Our target is a transcriptional regulator, or possibly one domain of it, with this sequence: MASTPSVSELRRTKFARRLPAELSELAGPAHGTVSLPLHMAWSGLTQFDLERPRLRMSFYRIVLAEGMRDDLVQYLNHDLLISMWPVLRTLISRDIRDTWESAFTELTAHATAVA

The site is a patch of helices and loops, with a little strand, where charged and hydrophobic side chains lie close together. Facing it was a nanobody, which started from this sequence: QVQLQESGGGLVQAGGSLTLSCAVSGLTFSSYFMGWFRQAPGKEREFVAAIASSGSYTYYTDSVKGRFTISRDNAKNTVFLQMNSLKPEDTAVYYCAARRKGYGGFLTEPESYQYWGQGTQVTVSS

This is the structural model for those sequences.
């Protein structure tokens, strides 16, 4: 009848709890310099200039990997996430990537276009 | 023409409750995040709470968590702030504000909100 979920399924369920209900809830800044909150700033670099592509990519990787729902909504920008996704999807864990792509079809369309 | 009209302010004793309402017209309400800000005399306007356009996400400044609840009714184009366990420190003019979903500024910054109400006074006596 019921089956025991795998470790990967459990991880994906935990990541899914953090997702916004829709990508349009993402309300983060598109420009300027952003500061990581302390609970995510364990790498030492706390300031990220969103005008610099390498720094912006690093910031998005950290927020996707470490962020709770409030962090995702407040630090990720809707349009930037979509435009950066073809590269971002190669830099984040498979569980995070699969969770986001299964939830938001906009991300799947962009991944296909790059390929 | 966009209009935001707050109501429900007044004088209340510490520990009491108030419900603020903000009626919104002239925009597609379901396309906007709504926020409440407040400003005490001599202080800068500060973020209180925000709610996503669908109602599925809410966020609060730390000093009001557990005491205040933001909600919205998209059928009535109205956003609400239920304020419980009020303290004298909550005394301020409360402003309703609207920002388009997808806008690229910080959710907690007044500059990210395109439309503002006139404000309603809340006074909490000890």
């Amino acid at each position: 009848m019921a089956s025991t979920p795998s470790v990967s399924e459990l991880r994906r369920t935990k990541f899914a709890r953090r997702l916004p209900a829709e990508l349009s809830e993402l309300a983060g800044p598109a420009h300027g310099t952003v500061s990581l909150p302390l609970h995510m700033a364990w790498s030492g670099l706390t300031q990220f200039d969103l005008e610099r592509p390498r720094l912006r990519m690093s910031f998005y990787r950290i927020v996707l990997a470490e962020g709770m729902r409030d962090d995702l909504v407040q630090y990720l920008n809707h349009d930037l996430l979509i435009s950066m996704w073809p590269v971002l999807r190669t830099l984040i864990s498979r569980d995070i990537r699969d969770t986001w792509e299964s939830a938001f079809t906009e991300l799947t369309a962009h991944a296909t276009a790059v390929a | 023409q966009v209009q935001l009209q707050e109501s429900g302010g007044g004088l209340v004793q510490a520990g009491g409750s108030l419900t603020l309402s903000c009626a919104v017209s002239g925009l597609t309400f379901s396309s906007y995040f709504m926020g409440w800000f407040r400003q005490a005399p001599g202080k800068e306007r500060e973020f209180v709470a925000a709610i996503a356009s669908s109602g599925s996400y809410t966020y609060y400044t730390d000093s009001v968590k557990g005491r205040f609840t933001i909600s919205r009714d998209n059928a009535k184009n109205t956003v609400f702030l239920q304020m419980n366990s009020l303290k004298p420190e909550d005394t301020a003019v409360y402003y309703c504000a609207a920002r388009r979903k997808g806008y690229g500024g910080f959710l907690t910054e007044p500059e990210s909100y395109q439309y503002w109400g006139q404000g309603t006074q809340v006074t909490v006596s000890s």

Numbering runs sequentially along each chain and follows no antibody scheme. Every structure and binding outcome here is a computational prediction, and none comes from an assay.

In the starting model, the binder's F33 in CDR1 and A52 in CDR2 rested against target E25, while S54 and S56 hydrogen-bonded to it. Further along CDR2, Y57 lay across target R69, D70 and V73 and hydrogen-bonded to D70 and Q74, and binder Y59 leaned on those last two residues. In CDR3, K101 met target S24, F106 met target P29 and V34, and L107 met target A27. Binder G104 shared a backbone hydrogen bond with target A30.

Each variant was made from the running best and compared with it. We begin with M34F, in CDR1. Owing to this edit, the predicted complex strengthened. Neither methionine nor phenylalanine kept a steady contact with the target, so the contacts do not explain the gain. Perhaps the ring supported the loop from within the nanobody. M34F was carried forward.

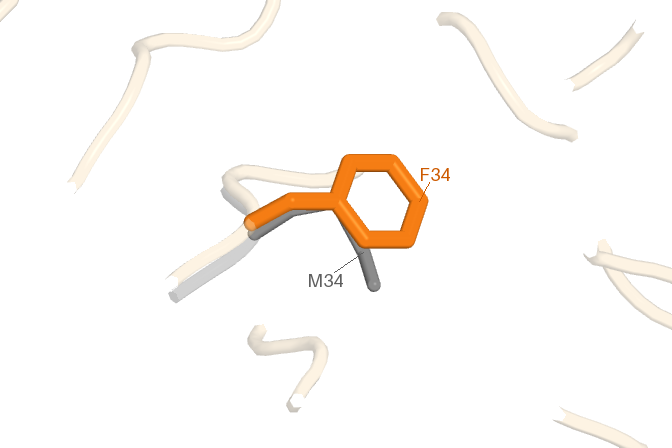
M34F, with no target residue near enough to draw; close-ups show the old side chain in gray, the new in orange and target residues in blue. Throughout, dashed lines are the polar contacts of just the one model drawn; the text goes by what most predictions agree on, which may be fewer bonds.

Next came R99K, in CDR3, and the predicted outcome was a large loss of affinity. The arginine had only grazed target A27, yet with lysine the nanobody could not be placed reliably on the target. Both residues are positively charged, which suggests that arginine's shape or hydrogen bonding mattered, possibly within the binder.

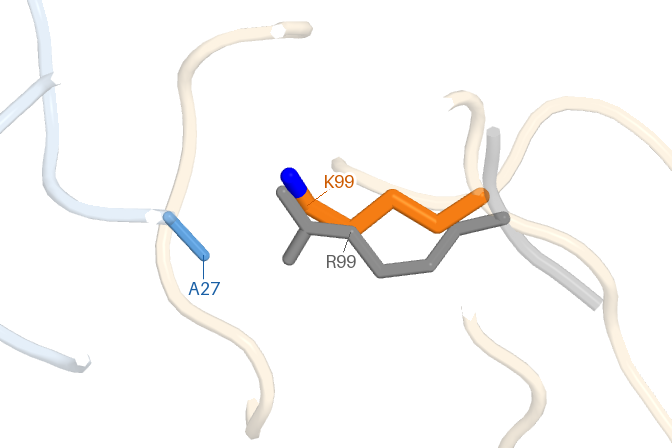
R99K beside target A27.

Y57N, in CDR2, appeared to impair modelled binding severely. Asparagine still touched target R69 and hydrogen-bonded to D70, but it lost the tyrosine's packing against D70 and V73 and its bond to Q74. New contacts from binder F33 to target V73 and binder S53 to target E25 did not compensate, and binder S56 let go of E25. A short amide probably could not span this surface.

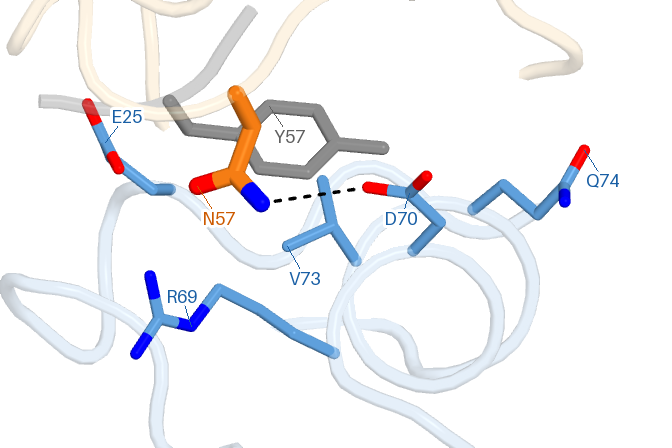
Y57N among target E25, R69, D70, V73 and Q74.

What about a larger ring, Y57W? With this edit, the predicted complex weakened. Tryptophan retained the packing against target R69 and V73 and the hydrogen bond to D70, but gave up the packing against D70 and the bond to Q74. The setback was smaller than with asparagine, suggesting that an aromatic face did part of the job and that tyrosine's shape and hydroxyl did more.

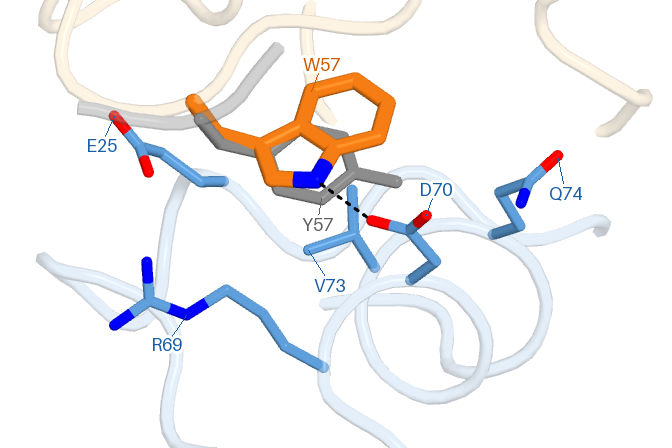
Y57W with target E25, R69, D70, V73 and Q74.

For the neighbouring edit S56R, the prediction was a loss of affinity. Serine had hydrogen-bonded to target E25, whereas arginine lay against target A21 and brought its positive charge close to R69. Despite some new contacts elsewhere, binder Y57 lost both its hydrogen bonds. Charge repulsion and added bulk may both have disturbed CDR2.

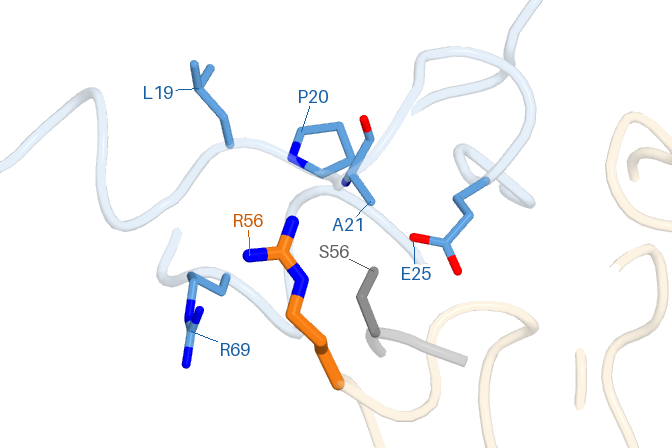
S56R near target A21, E25 and R69.

Y57Q appeared to impair predicted binding greatly. Glutamine reaches further than asparagine, but the variant had no dependable bound arrangement, so we cannot read its contacts. Both amides fared worse than tryptophan, consistent with a need for a broad ring over target R69, D70 and V73. The running best still carried only M34F.

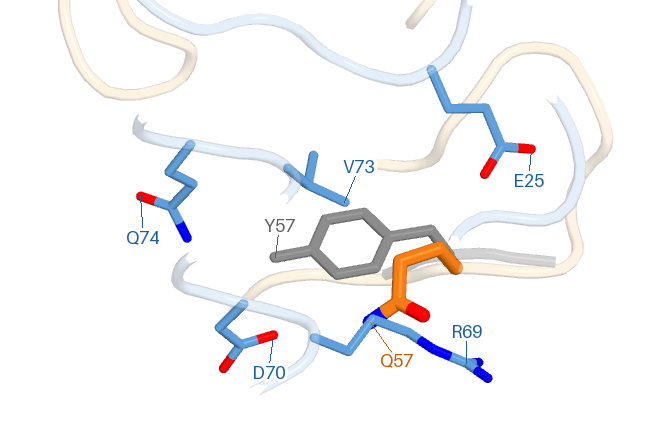
Y57Q laid onto the earlier design's pose, with target E25, R69, D70, V73 and Q74.

Now consider T108S, which removed a methyl group in CDR3. Owing to this edit, the modelled complex strengthened. Threonine had brushed target Q74, and serine made no lasting target contact. The new bonds were in CDR2, where S53 engaged target E25 through both backbone and side chain, and S54 added a backbone bond to it. Binder S56 left E25 and was now bonded to target R69. The benefit may therefore have been indirect, through a better seating of that loop. T108S joined M34F in the running best.

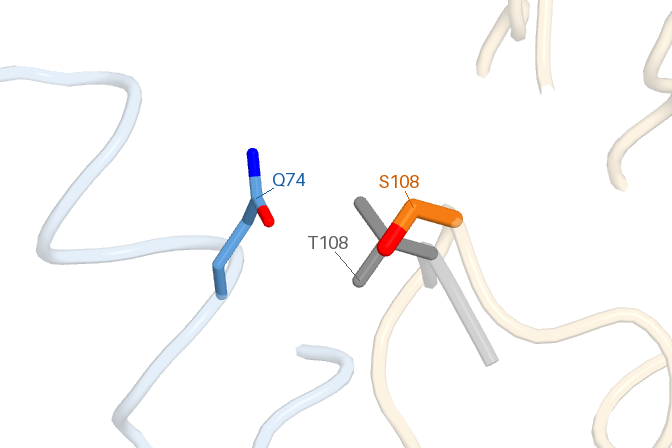
T108S beside target Q74.

For S56W, back in CDR2, the computed outcome was a large loss of affinity. Serine's two hydrogen bonds to target R69 gave way to tryptophan packing against A21 and R69. Binder Y57 lost its bond to target D70, and binder F106 and L107 came away from target Y75 and Q74, respectively. As with arginine, a bulky residue here seemed to cost more than its new contacts returned.

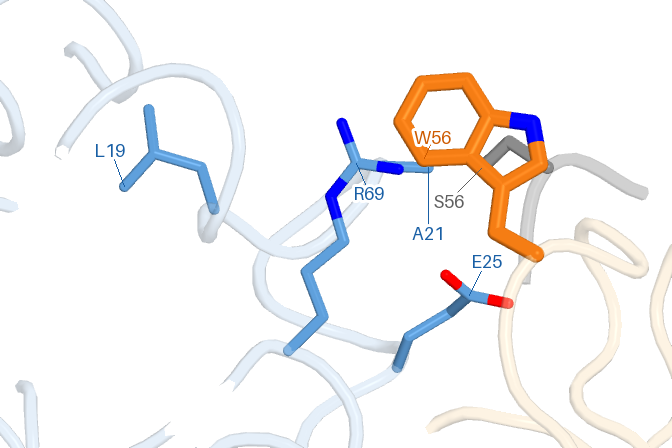
S56W among target L19, A21, E25 and R69.

F106M, in CDR3, appeared to weaken predicted binding sharply. In the running best, phenylalanine sat against target P29 and Y75. Methionine kept Y75 but exchanged P29 for Q74, and three hydrogen bonds from binder S53 and S54 to target E25 disappeared. Flat rings pack well against proline and tyrosine, and a flexible hydrophobic chain was apparently a poor substitute.

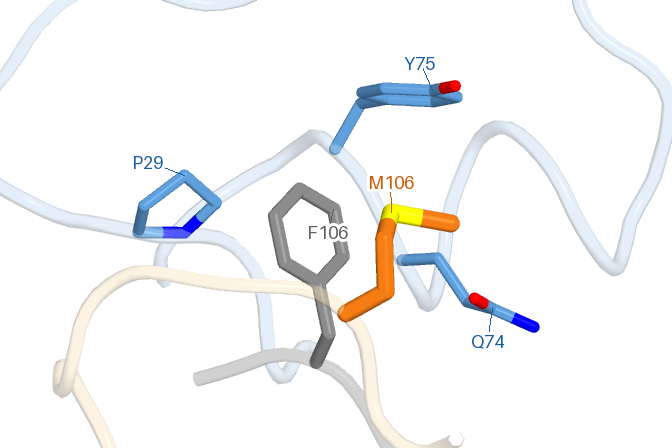
F106M with target P29, Q74 and Y75.

R99K then came up again, this time with T108S present. Owing to the lysine, the predicted complex weakened greatly. Like arginine, it only skimmed target A27, so its own contacts do not explain the result. A few contacts formed elsewhere, but binder S53 and S54 lost the same three bonds to target E25. Arginine may have helped to organize the binding loops.

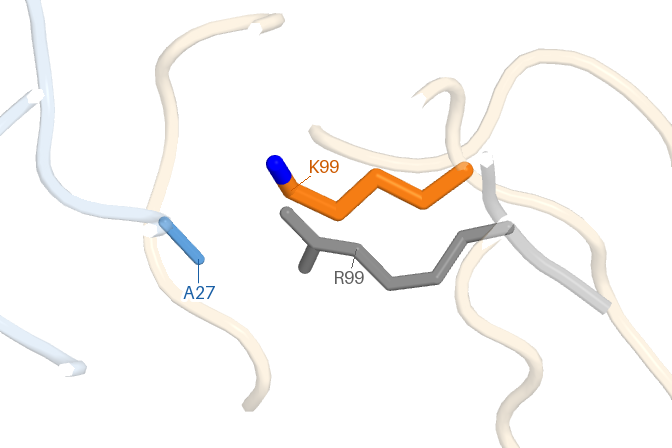
R99K in the design carrying T108S, beside target A27.

For F106D, the predicted outcome was a steep fall in affinity. A short, charged side chain replaced the ring that had lain against target P29 and Y75, and no convincing complex emerged. Aspartate offers little packing surface and is costly to remove from water, which probably made it unsuitable for this patch.

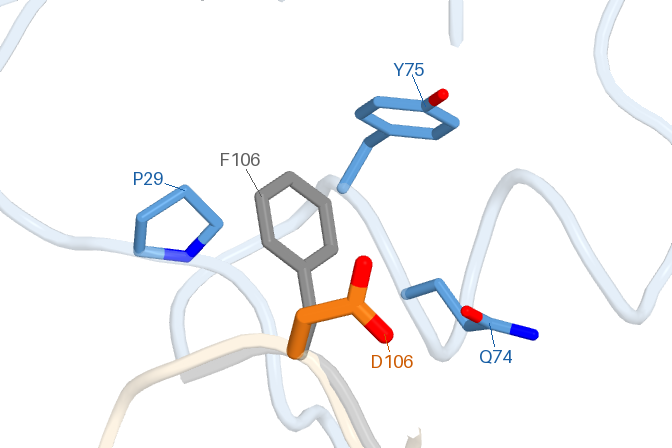
F106D laid onto the earlier design's pose, with target P29, Q74 and Y75.

A52W, in CDR2, appeared to do severe harm to modelled binding. Alanine had tucked its methyl group against target E25, and with tryptophan the binder's placement became uncertain. The likely reason is that there was too little room where the loop closed around the glutamate.

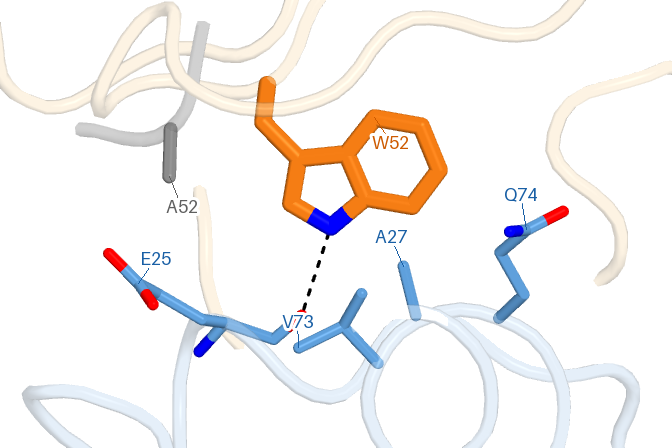
A52W laid among target E25, A27, V73 and Q74.

One position along was S53W. With this edit, the computed complex became much weaker. Serine's two bonds to target E25 were replaced by packing against E22 and S24 and hydrogen bonds to S24. Meanwhile, binder S54 lost its backbone bond to E25, and binder K101 lost both a salt bridge to target E22 and its contact with S24. Tryptophan seems to have made its own contacts at the lysine's expense.

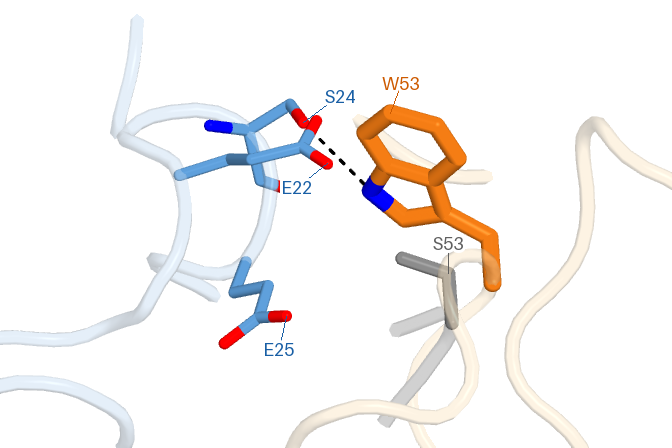
S53W with target E22, S24 and E25.

For S112N, in CDR3, the prediction was a gain of affinity. Neither serine nor asparagine touched the target consistently, so the interface offers no explanation, although an effect on the loop's own conformation is possible. S112N was kept alongside M34F and T108S.

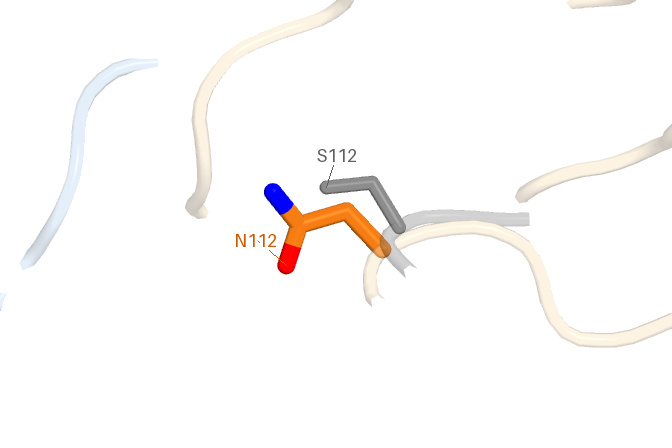
S112N, with no target residue close enough to draw.

G104T, also in CDR3, appeared to impair predicted binding badly. By this stage, glycine made only glancing contact with target A27, G28, P29 and N77. Threonine kept all but P29, yet binder A52, K101 and L107 lost their packing against target E25, S24 and A27, respectively. Glycine can adopt backbone angles that a branched residue resists, so the edit may have reshaped the loop.

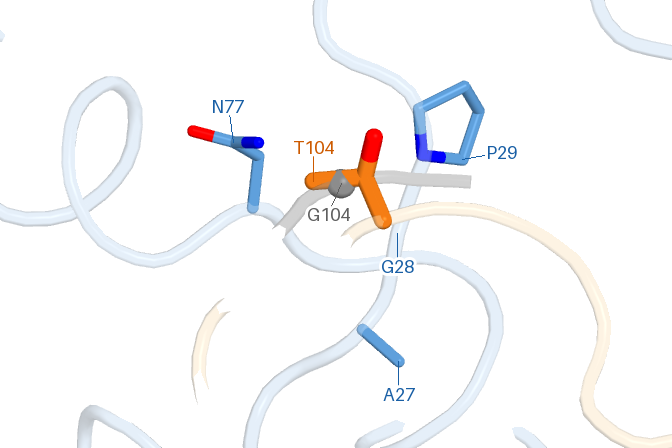
G104T near target A27, G28, P29 and N77.

With S56D, in CDR2, the predicted complex stayed about as strong as before. Serine's hydrogen bond to target R69 became a salt bridge from aspartate. Why no gain? The attraction may have been offset by the cost of shedding water, or by the nearby negative charge of target E25. This small residue was tolerated where two large ones had not been, but the edit was not kept.

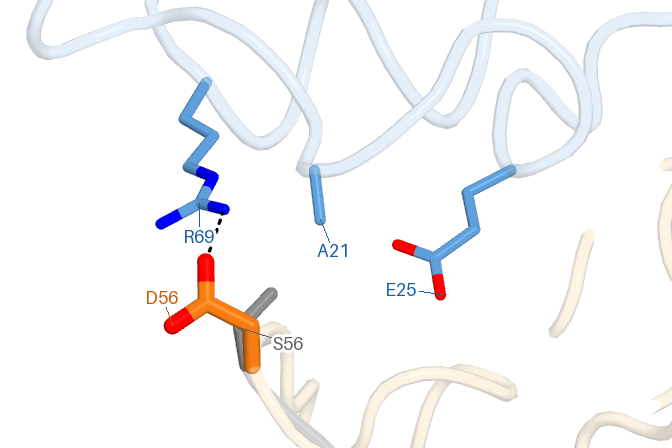
S56D with target A21, E25 and R69.

The best design overall carried M34F, T108S and S112N, and was predicted to bind far better than the start, with a confidently modelled interface. Its sequence was: QVQLQESGGGLVQAGGSLTLSCAVSGLTFSSYFFGWFRQAPGKEREFVAAIASSGSYTYYTDSVKGRFTISRDNAKNTVFLQMNSLKPEDTAVYYCAARRKGYGGFLSEPENYQYWGQGTQVTVSS

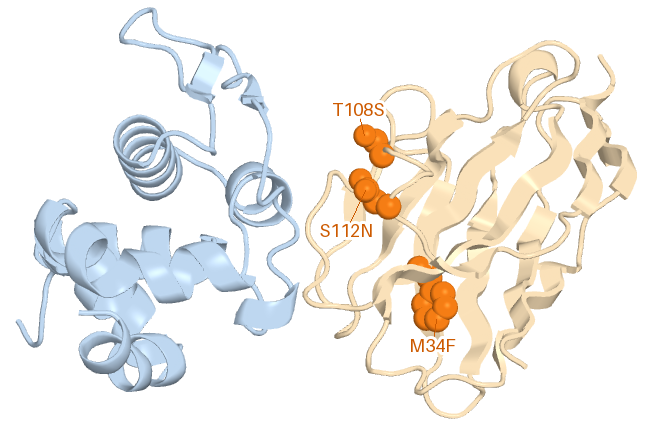
The whole final complex, with the target in pale blue, the binder in pale orange and the side chains changed by M34F, T108S and S112N as orange spheres.

So what does this target want from a binder? Around target E25, the predictions favored small CDR2 residues, with A52 for close packing and S53 and S54 for hydrogen bonds. Facing target R69, binder position 56 accepted serine or aspartate. Two binder rings appeared to carry much of the packing, Y57 across target R69, D70 and V73, with a bond to Q74, and F106 against target P29 and Y75. Binder K101 paired with target E22, and the backbones of binder G102 and G105 bonded to target S24 and A27, though those three binder positions were never varied.

The predictions also favored keeping the binder's R99 and G104, despite their light contacts, and having F34, S108 and N112, none of which held a steady target contact. They went against bulk at binder positions 52, 53 and 56, positive charge beside target R69, and giving up the ring at binder position 57 or 106.